The target is a bacterial GTP pyrophosphokinase, and the binder is a helical minibinder of 92 residues.

Target sequence: MATIERALEIAVQAHKGFKDKSGQPYILHPLRIMHKMRSDDARIVAILHDVVEDSVPPHRWGFEELRAEGFAEHILEALDRVTRRETETYEEFVERSAGSALSMEVKLGDLEDNMDLRRNRAVTERDVERMKRYLKAWHRLTSGKAPEAEA

Starting design: MATIAELLERYRPQFLEDPEAFLDIVSRNLGLSEKVRTRLKRVFTREGLDFARAAEHYSEFAATDTELTDDQEFRLKQLLREAAYAAAEAAA

Backbone model:
């Protein structure tokens, strides 16, 4: 069975050279989310949550590659729920991310990390628009009444 | 709106033989402003039209570009990634 250590190796490889919007190494983002998770399964999903979306040559980290590494199907299913598809709206993606307790915990941690403006040196108009989108998603996921938050 | 796979297939002659023309066609399909298109071409020129390196540099560029919506950024990033994989496959 693949370990947290193996997930970290893959994430470091996939994100090597990438920077976040503040110019810091991108790998720090999944690490912060991982630290907030309450189970080893959630930690693994958080570590890997952008690997499928962000991998580039020479190595494709798709779901088949991750399965071959020994990650369990329930981890891969949760990872799929937090991997955005080109043909869905952001709102459709948010709905799908709520489809399991595991994927929802990771998506909430991701939204919270993305909304942490303390790491920004300045707040742009683009940042304000992101915050509106993320906050709406966060309320949808945490609300028992919102149709978009039903899992 | 065309999927990334449809764009790569439809414009395959440009993709493999004239990356700048491909970028112009794709930029219009994604609704990118002329400012964004000019910046994208400069990344390709600087890096010698290598899609893998363009994908890497574009992630840094897109993270700071206020002219892109989040949806445009997502689609362009995925397009550059898939183009990089297709170019690597063609070269192999």
């Amino acid at each position: 069975m693949a370990t947290i250590e193996r997930a970290l190796e893959i994430a470091v490889q996939a994100h090597k050279g990438f920077k976040d919007k503040s110019g810091q190494p991108y790998i720090l983002h999944p690490l912060r989310i991982m630290h907030k998770m309450r189970s080893d399964d959630a930690r693994i999903v958080a570590i890997l949550h952008d690997v499928v979306e962000d991998s580039v040559p020479p190595h494709r980290w798709g779901f088949e590659e991750l399965r071959a590494e020994g990650f369990a199907e329930h981890i891969l299913e949760a990872l799929d729920r937090v991997t955005r598809r080109e043909t869905e709206t952001y709102e459709e993606f948010v709905e799908r991310s709520a489809g399991s307790a595991l994927s929802m915990e990771v998506k909430l941690g991701d939204l919270e990390d993305n909304m942490d403006l303390r790491r920004n040196r300045a707040v742009t108009e683009r940042d304000v628009e992101r915050m509106k989108r993320y906050l709406k998603a966060w309320h949808r996921l945490t609300s028992g009444k919102a149709p978009e938050a039903e899992a | 709106m065309a999927t990334i796979a449809e764009l790569l297939e439809r414009y395959r002659p440009q993709f493999l033989e004239d990356p700048e023309a491909f970028l112009d066609i794709v930029s219009r399909n994604l609704g990118l402003s002329e400012k964004v298109r000019t910046r994208l071409k400069r990344v390709f020129t600087r890096e010698g039209l290598d899609f893998a390196r363009a994908a890497e540099h574009y992630s840094e560029f897109a993270a700071t570009d206020t002219e892109l919506t989040d949806d445009q950024e997502f689609r362009l990033k995925q397009l550059l990634r898939e183009a990089a994989y297709a170019a690597a496959e063609a070269a192999a």

The starting design meets the target mainly through helix 5. Its acidic beginning faces the target's Arg84, Arg126, Arg130 and Arg133, while the rest follows the target loop from Val52 to Arg60. The binder's N-terminus rests against the target's Glu86. All structures and effects here are computed predictions of the interface, not measurements.

The first mutant, E73D, shortens a helix 5 glutamate that forms a salt bridge with the target's Arg126. Predicted affinity is essentially unchanged. Asp73 keeps the bridge, so either acid seems able to reach, and the swap is not kept.

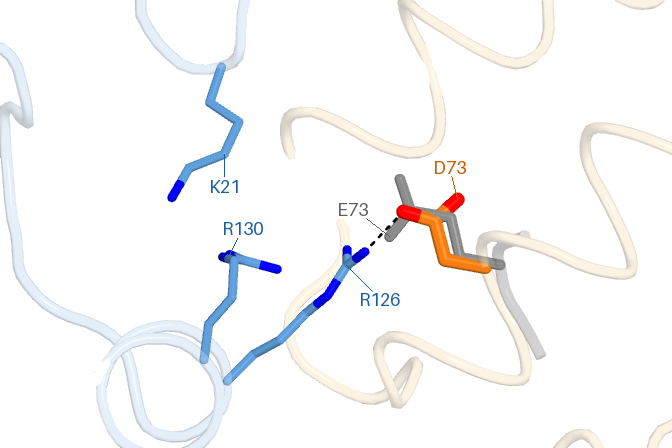
E73D near the target's Lys21, Arg126 and Arg130, with the old side chain gray, the new one orange and target residues blue. Dashes in these pictures mark polar contacts in a single prediction; the text goes by what most predictions agree on, which may be fewer bonds.

S59R replaces a helix 4 serine that only grazes the target's Phe18. This mutant scores level with the starting design. The arginine lies against Phe18, apparently to little benefit, and is set aside.

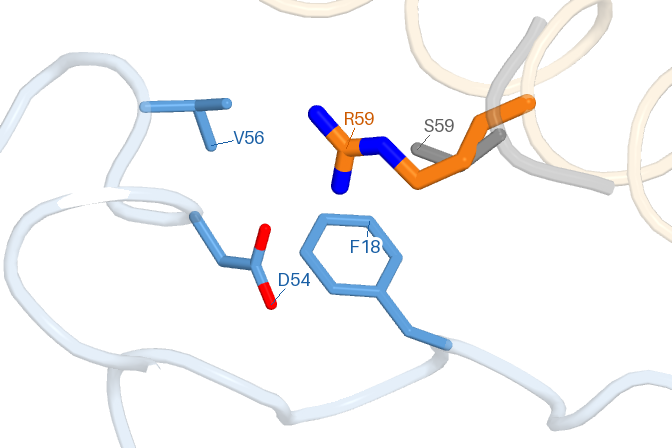
S59R beside the target's Phe18, Asp54 and Val56.

E60L+L68K+Y85L changes three binder positions. Glu60 in helix 4 has no stable partner, and the backbone of loop residue Leu68 hydrogen-bonds to the target's Arg126. Tyr85 in helix 5 covers the target's Ser55, Val56, Pro57 and Arg60, with hydrogen bonds to that loop. The predicted loss is large, and the binder can no longer be placed reliably. Leucine cannot make tyrosine's side-chain hydrogen bonds, and lysine brings positive charge toward target arginines, but neither explanation is tested alone.

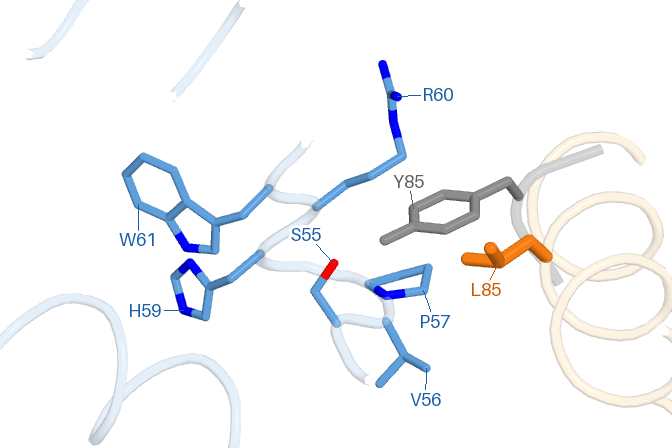
Y85L with the target loop from Ser55 to Trp61.

S59R+E60P+D71E pairs the arginine at binder position 59 with a proline in place of the unengaged Glu60. It also lengthens Asp71 in helix 5, which bridges the target's Arg84 and Arg133. Predicted affinity rises, making this the best design so far. Arg59 now forms a salt bridge and a backbone hydrogen bond with the target's Asp54, and Glu71 keeps both bridges. The backbone of binder Ala62 and Ala63 gains hydrogen bonds to the target's Arg126, with Ala63 also reaching Arg130. Since S59R alone was neutral, its companions probably matter, perhaps by reseating helix 4.

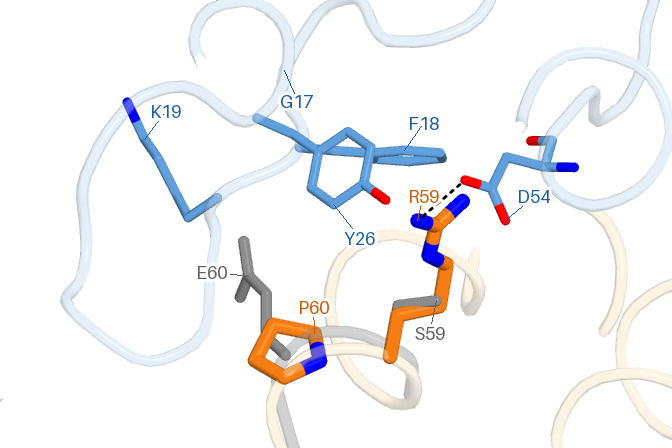
S59R and E60P near the target's Phe18, Lys19, Tyr26 and Asp54.

A52K+R59H+L68F alters Ala52 in helix 4, which brushes the target's Pro57, along with the Asp54-bound Arg59 and the Arg126-bound Leu68. It scores far below the best design so far and yields no dependable binding pose. Histidine is shorter than arginine and mostly neutral, so losing the Asp54 bridge is plausible, though either of the other swaps could be responsible.

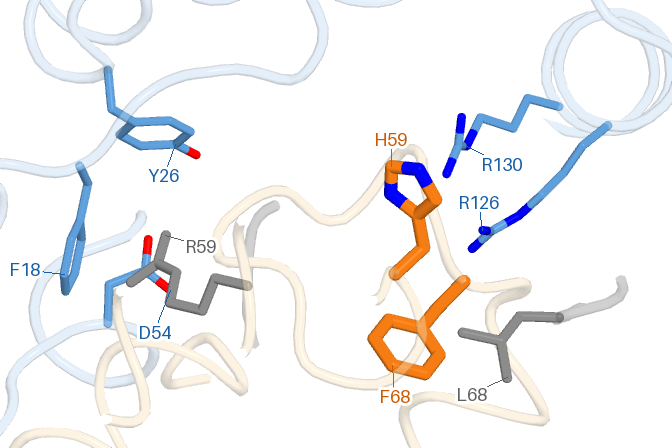
R59H and L68F, overlaid on the earlier design's pose, with the target's Phe18, Tyr26, Asp54, Arg126 and Arg130.

H57Q changes a helix 4 histidine that makes no lasting contact with the target. The swap is predicted to weaken binding. Glutamine makes none either, so the contacts leave this result unexplained.

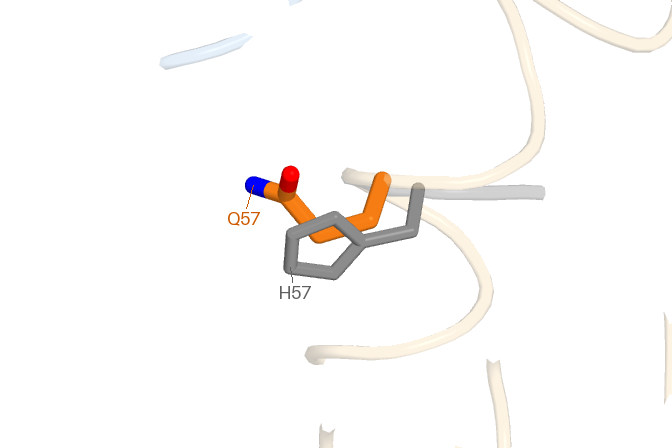
H57Q, with no target residue near enough to draw.

D65V replaces an aspartate in the loop before helix 5, whose backbone hydrogen-bonds to the target's Arg126. Predicted affinity falls. Val65 only skims Arg126, and binder Ala63 loses its backbone bonds to the target's Arg126 and Arg130. A branched, nonpolar side chain may disfavor the loop shape that presents this backbone, and it also removes a negative charge near the arginines.

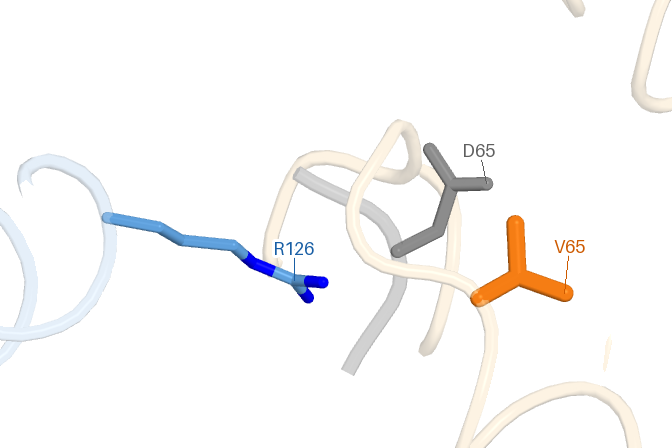
D65V next to the target's Arg126.

In E56R+E73D+Q78R, the outgoing helix 4 residue Glu56 rests on the target's Phe18. In helix 5, Glu73 bridges the target's Arg126 and Arg130, and Gln78 leans on the target's Glu86. The result is a predicted gain, and all three swaps are carried forward. Arg56 lies along the target's Gly17 and Phe18, hydrogen-bonding to the backbone of Lys16 and, through its own backbone, to that of Lys19. Arg78 bridges the target's Glu53 and bonds to its Arg84 backbone, while Asp73 holds Arg126. Binder Arg59 also gains contacts with the target's Asp20 and Tyr26. E73D was neutral earlier, so the new arginines are the likelier contributors.

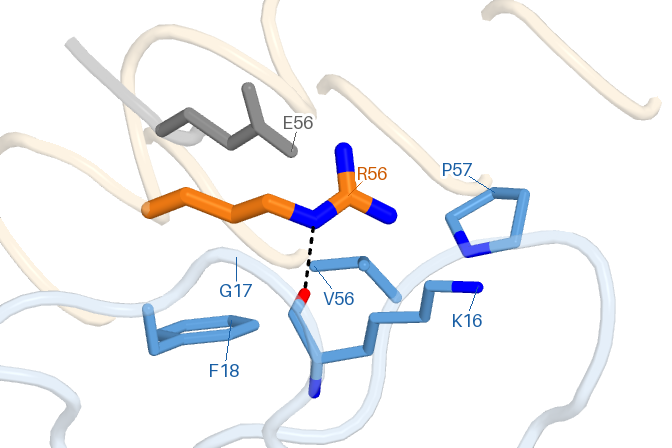
E56R among the target's Lys16, Gly17, Phe18, Val56 and Pro57.

R78D reverses the charge of the binder arginine lying between the target's Glu53 and Glu86. Predicted affinity drops. Asp78 loses the Glu53 bridge and sits close to the like-charged Glu86, which suggests that this acidic patch disfavors another acid.

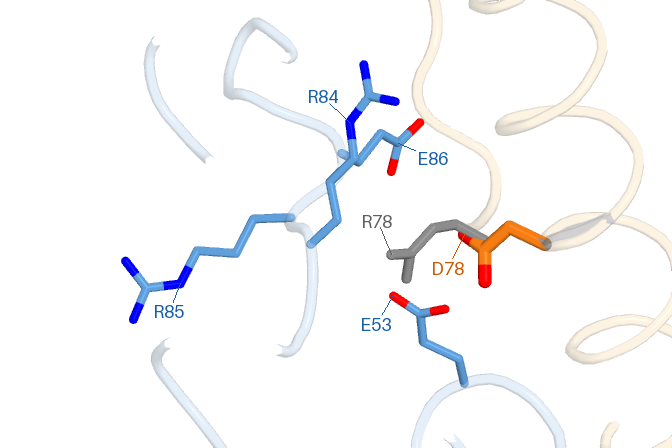
R78D with the target's Glu53, Arg84, Arg85 and Glu86.

A55L enlarges a helix 4 alanine in faint contact with the target's Phe18 and Val56. The prediction hardly moves. Leucine settles against Val56, so there seems to be room but little reward for filling it, and alanine stays.

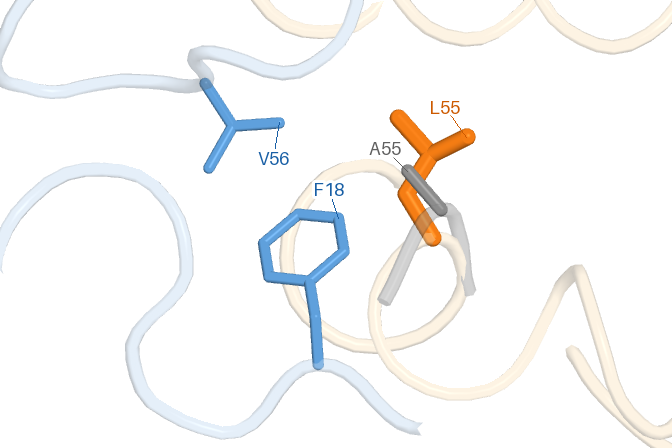
A55L near the target's Phe18 and Val56.

A2Y puts an aromatic ring at the binder's N-terminus, where Ala2 just reaches the target's Glu86. It scores about the same as the best design so far and is not adopted. Tyrosine is equally peripheral, apparently finding no surface to cover.

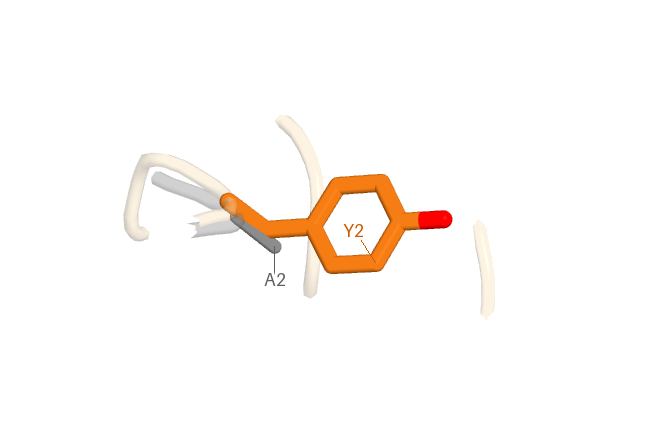
A2Y, with no target residue in drawing range.

A63G removes the helix 4 methyl group that rests against the target's Lys21. A predicted loss follows. Gly63 has no steady partner, and binder Arg56 loses its contacts with the target's Gly17 and Lys19. Beyond the missing methyl, glycine's flexibility may loosen the end of the helix.

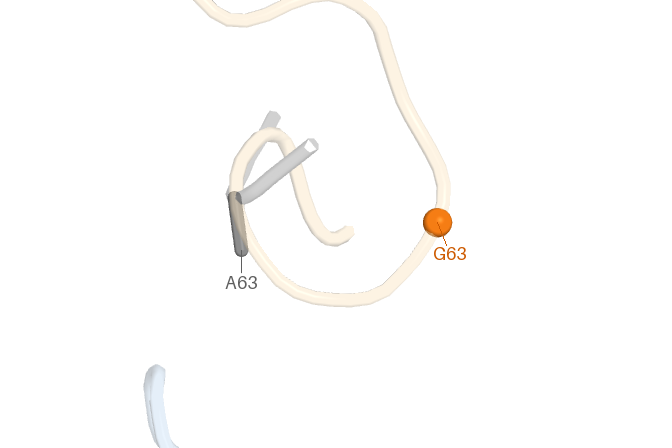
A63G, with the old binder overlaid on the new pose and no target residue close enough to show.

Y85E replaces the helix 5 tyrosine that spreads across the target's Ser55, Val56, Pro57, His59 and Arg60 and hydrogen-bonds to that loop. The swap is predicted to strengthen binding and joins the best design so far. Glu85 gives up those hydrogen bonds but stays against Pro57 and forms a salt bridge with Arg60, which binder Glu82 no longer bridges. Binder Lys77 gains a bridge to the target's Asp54, and binder Arg56 trades its bond to the target's Lys16 backbone for one to Pro57. A well-placed charge seems to suit this site better than the ring's broader coverage.

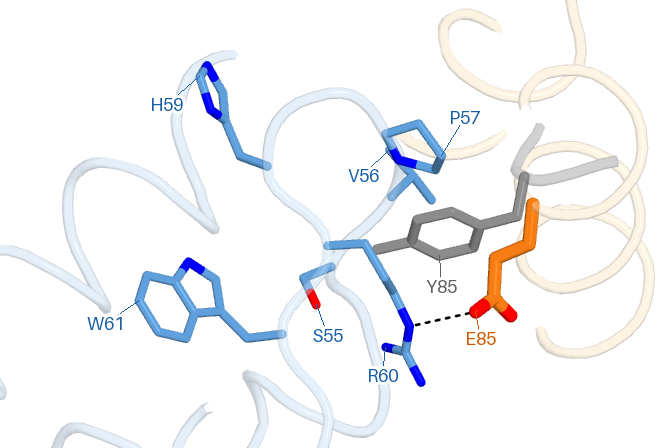
Y85E against the target's Ser55, Val56, Pro57, His59, Arg60 and Trp61.

I4G+R56E+R81Y touches three helices. Ile4 contacts the target's Glu86 and bonds to it through its backbone, and Arg56 holds the target's Gly17, Phe18, Lys19 and Pro57. Arg81 bonds to the target's Glu53 backbone but lies near the like-charged Arg60. Predicted affinity falls. Gly4 keeps only the backbone bond, Glu56 scarcely reaches Phe18, and Tyr81 rests on the target's Asp54 and Val56 without the hydrogen bond. Any relief from repulsion appears outweighed by these losses, whose shares cannot be separated.

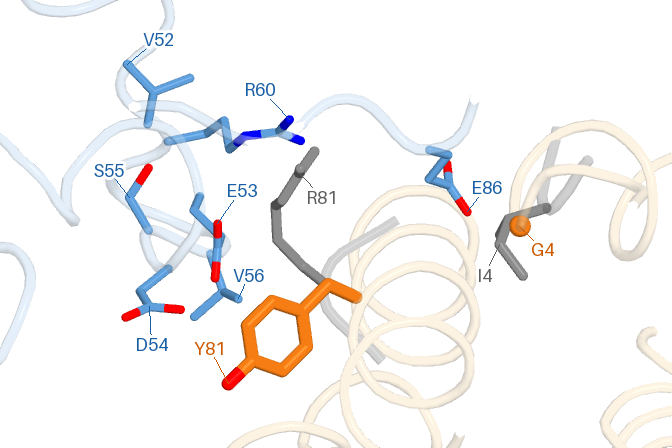
R81Y and I4G with the target's Val52 to Val56, Arg60 and Glu86.

E71K+E82M+E85R removes three acids from helix 5. Glu71 bridges the target's Arg84 and Arg133, Glu82 sits near the target's Glu86, and Glu85 bridges the target's Arg60. This mutant scores far below the best design so far. None of the new side chains finds a lasting partner, and binder Asp70 loses its bridge to the target's Arg126. Placing two positive charges opposite arginines is the likely cause, though no single swap is isolated.

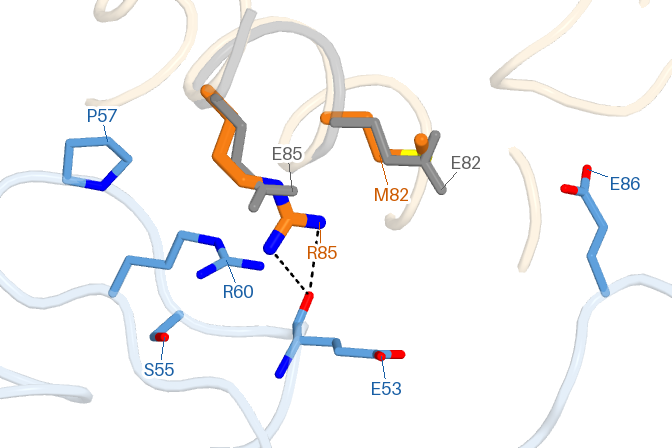
E85R and E82M near the target's Glu53, Ser55, Pro57, Arg60 and Glu86.

I4V+A55V+T66D changes Ile4, which sits against the target's Glu86, and two marginal contacts: Ala55 by the target's Phe18 and Val56, and loop residue Thr66 by its Arg126. Predicted affinity falls sharply. The new residues touch much the same partners, but binder Arg56 loses its bonds to the target's Lys19 and Pro57. Leucine was tolerated at position 55, so bulk alone is an unlikely cause. Valine's poorer fit in a helix may contribute, but the contacts do not account for so large a loss.

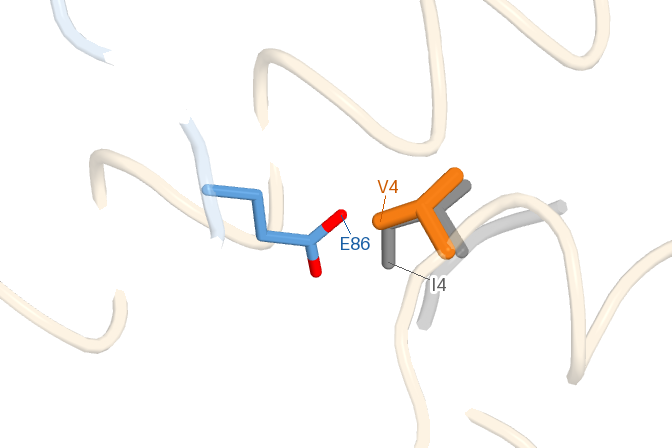
I4V beside the target's Glu86.

S27V swaps a helix 2 serine that has no regular contact with the target. The predicted loss is large. Valine is also out of contact, and the only interface change is that binder Pro60 leaves the target's Asp20. An effect on the binder's own fold is possible, but remains a guess.

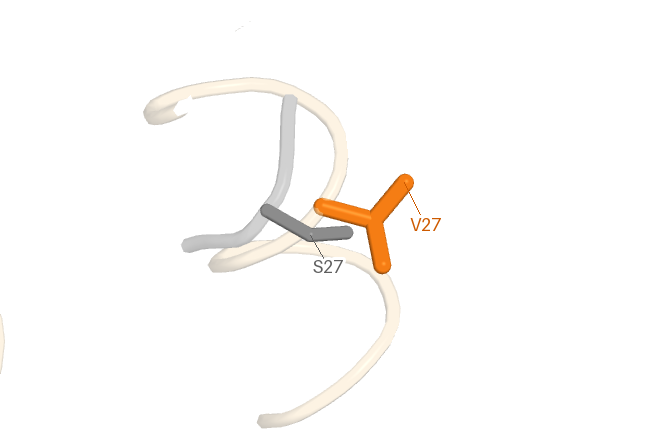
S27V, with no target residue close enough to appear.

A52V+D73Y+R78H replaces Ala52, which rests on the target's Val56, and two salt-bridging binder residues: Asp73, paired with Arg126, and Arg78, now paired with Glu86. The combination is predicted to weaken binding greatly. Val52 shifts to the target's Pro57, Tyr73 hardly reaches Arg126, and His78 offers Glu86 a hydrogen bond in place of a bridge. Binder Arg56 also comes off the target's Gly17 to Lys19. The two lost charge pairs and a displaced helix 4 could all contribute.

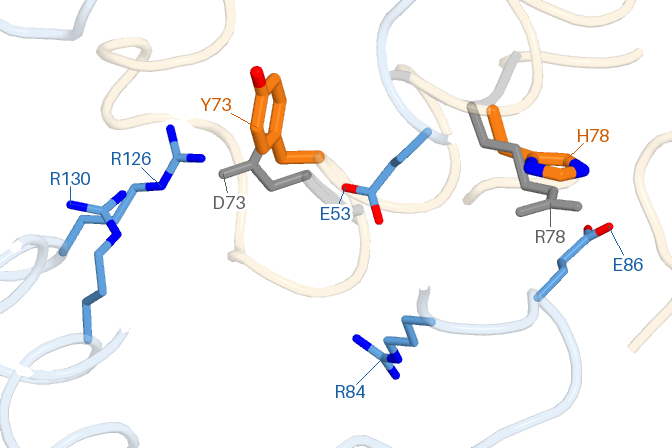
R78H and D73Y with the target's Glu53, Arg84, Glu86, Arg126 and Arg130.

The best design overall is E56R+S59R+E60P+D71E+E73D+Q78R+Y85E. It scores far above the starting design, and its interface is predicted with confidence.

Final design: MATIAELLERYRPQFLEDPEAFLDIVSRNLGLSEKVRTRLKRVFTREGLDFARAARHYRPFAATDTELTDEQDFRLKRLLREAAEAAAEAAA

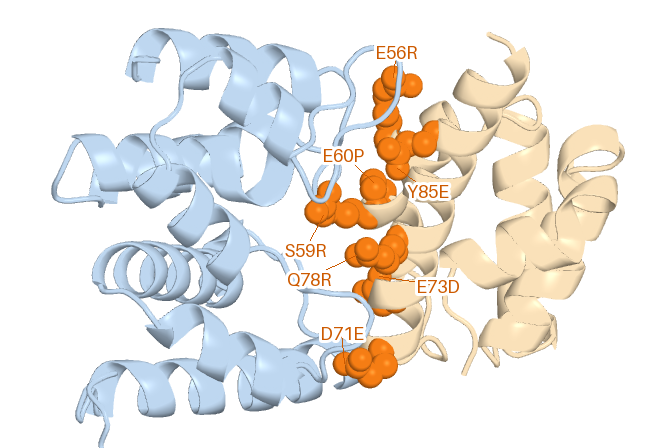
The whole final complex, with the target pale blue, the binder pale orange and side chains that differ from the start as orange spheres.

The predictions favor a binder that matches this target's charges patch by patch. Acids at binder positions 70, 71 and 73 meet the target's Arg84, Arg126, Arg130 and Arg133, with either aspartate or glutamate serving at 73. Glutamate at binder position 85 is preferred to tyrosine opposite the target's Arg60. Between these sites the favored charge is positive: binder Arg59 and Lys77 pair with the target's Asp54, and binder Arg75 and Arg78 with its Glu86.

Shape and backbone contacts also appear to matter. The favored design lays binder Arg56 and Pro60 along the target's Gly17 to Asp20, and binder Ala63 against its Lys21. It offers the backbone of binder residues 62, 65 and 68 to the target's Arg126, while binder Ile4 and Phe74 flank the target's Glu86.

The clearest swaps to avoid, each predicted to weaken binding on its own, are aspartate at binder position 78, glycine at 63, valine at 65 or 27, and glutamine at 57. The last two show that residues outside the interface are not automatically free to change. Positive charges facing the target's arginines also look unfavorable, though that evidence comes from combined swaps, and extra bulk from Tyr2 or Leu55 in the binder brings no predicted benefit.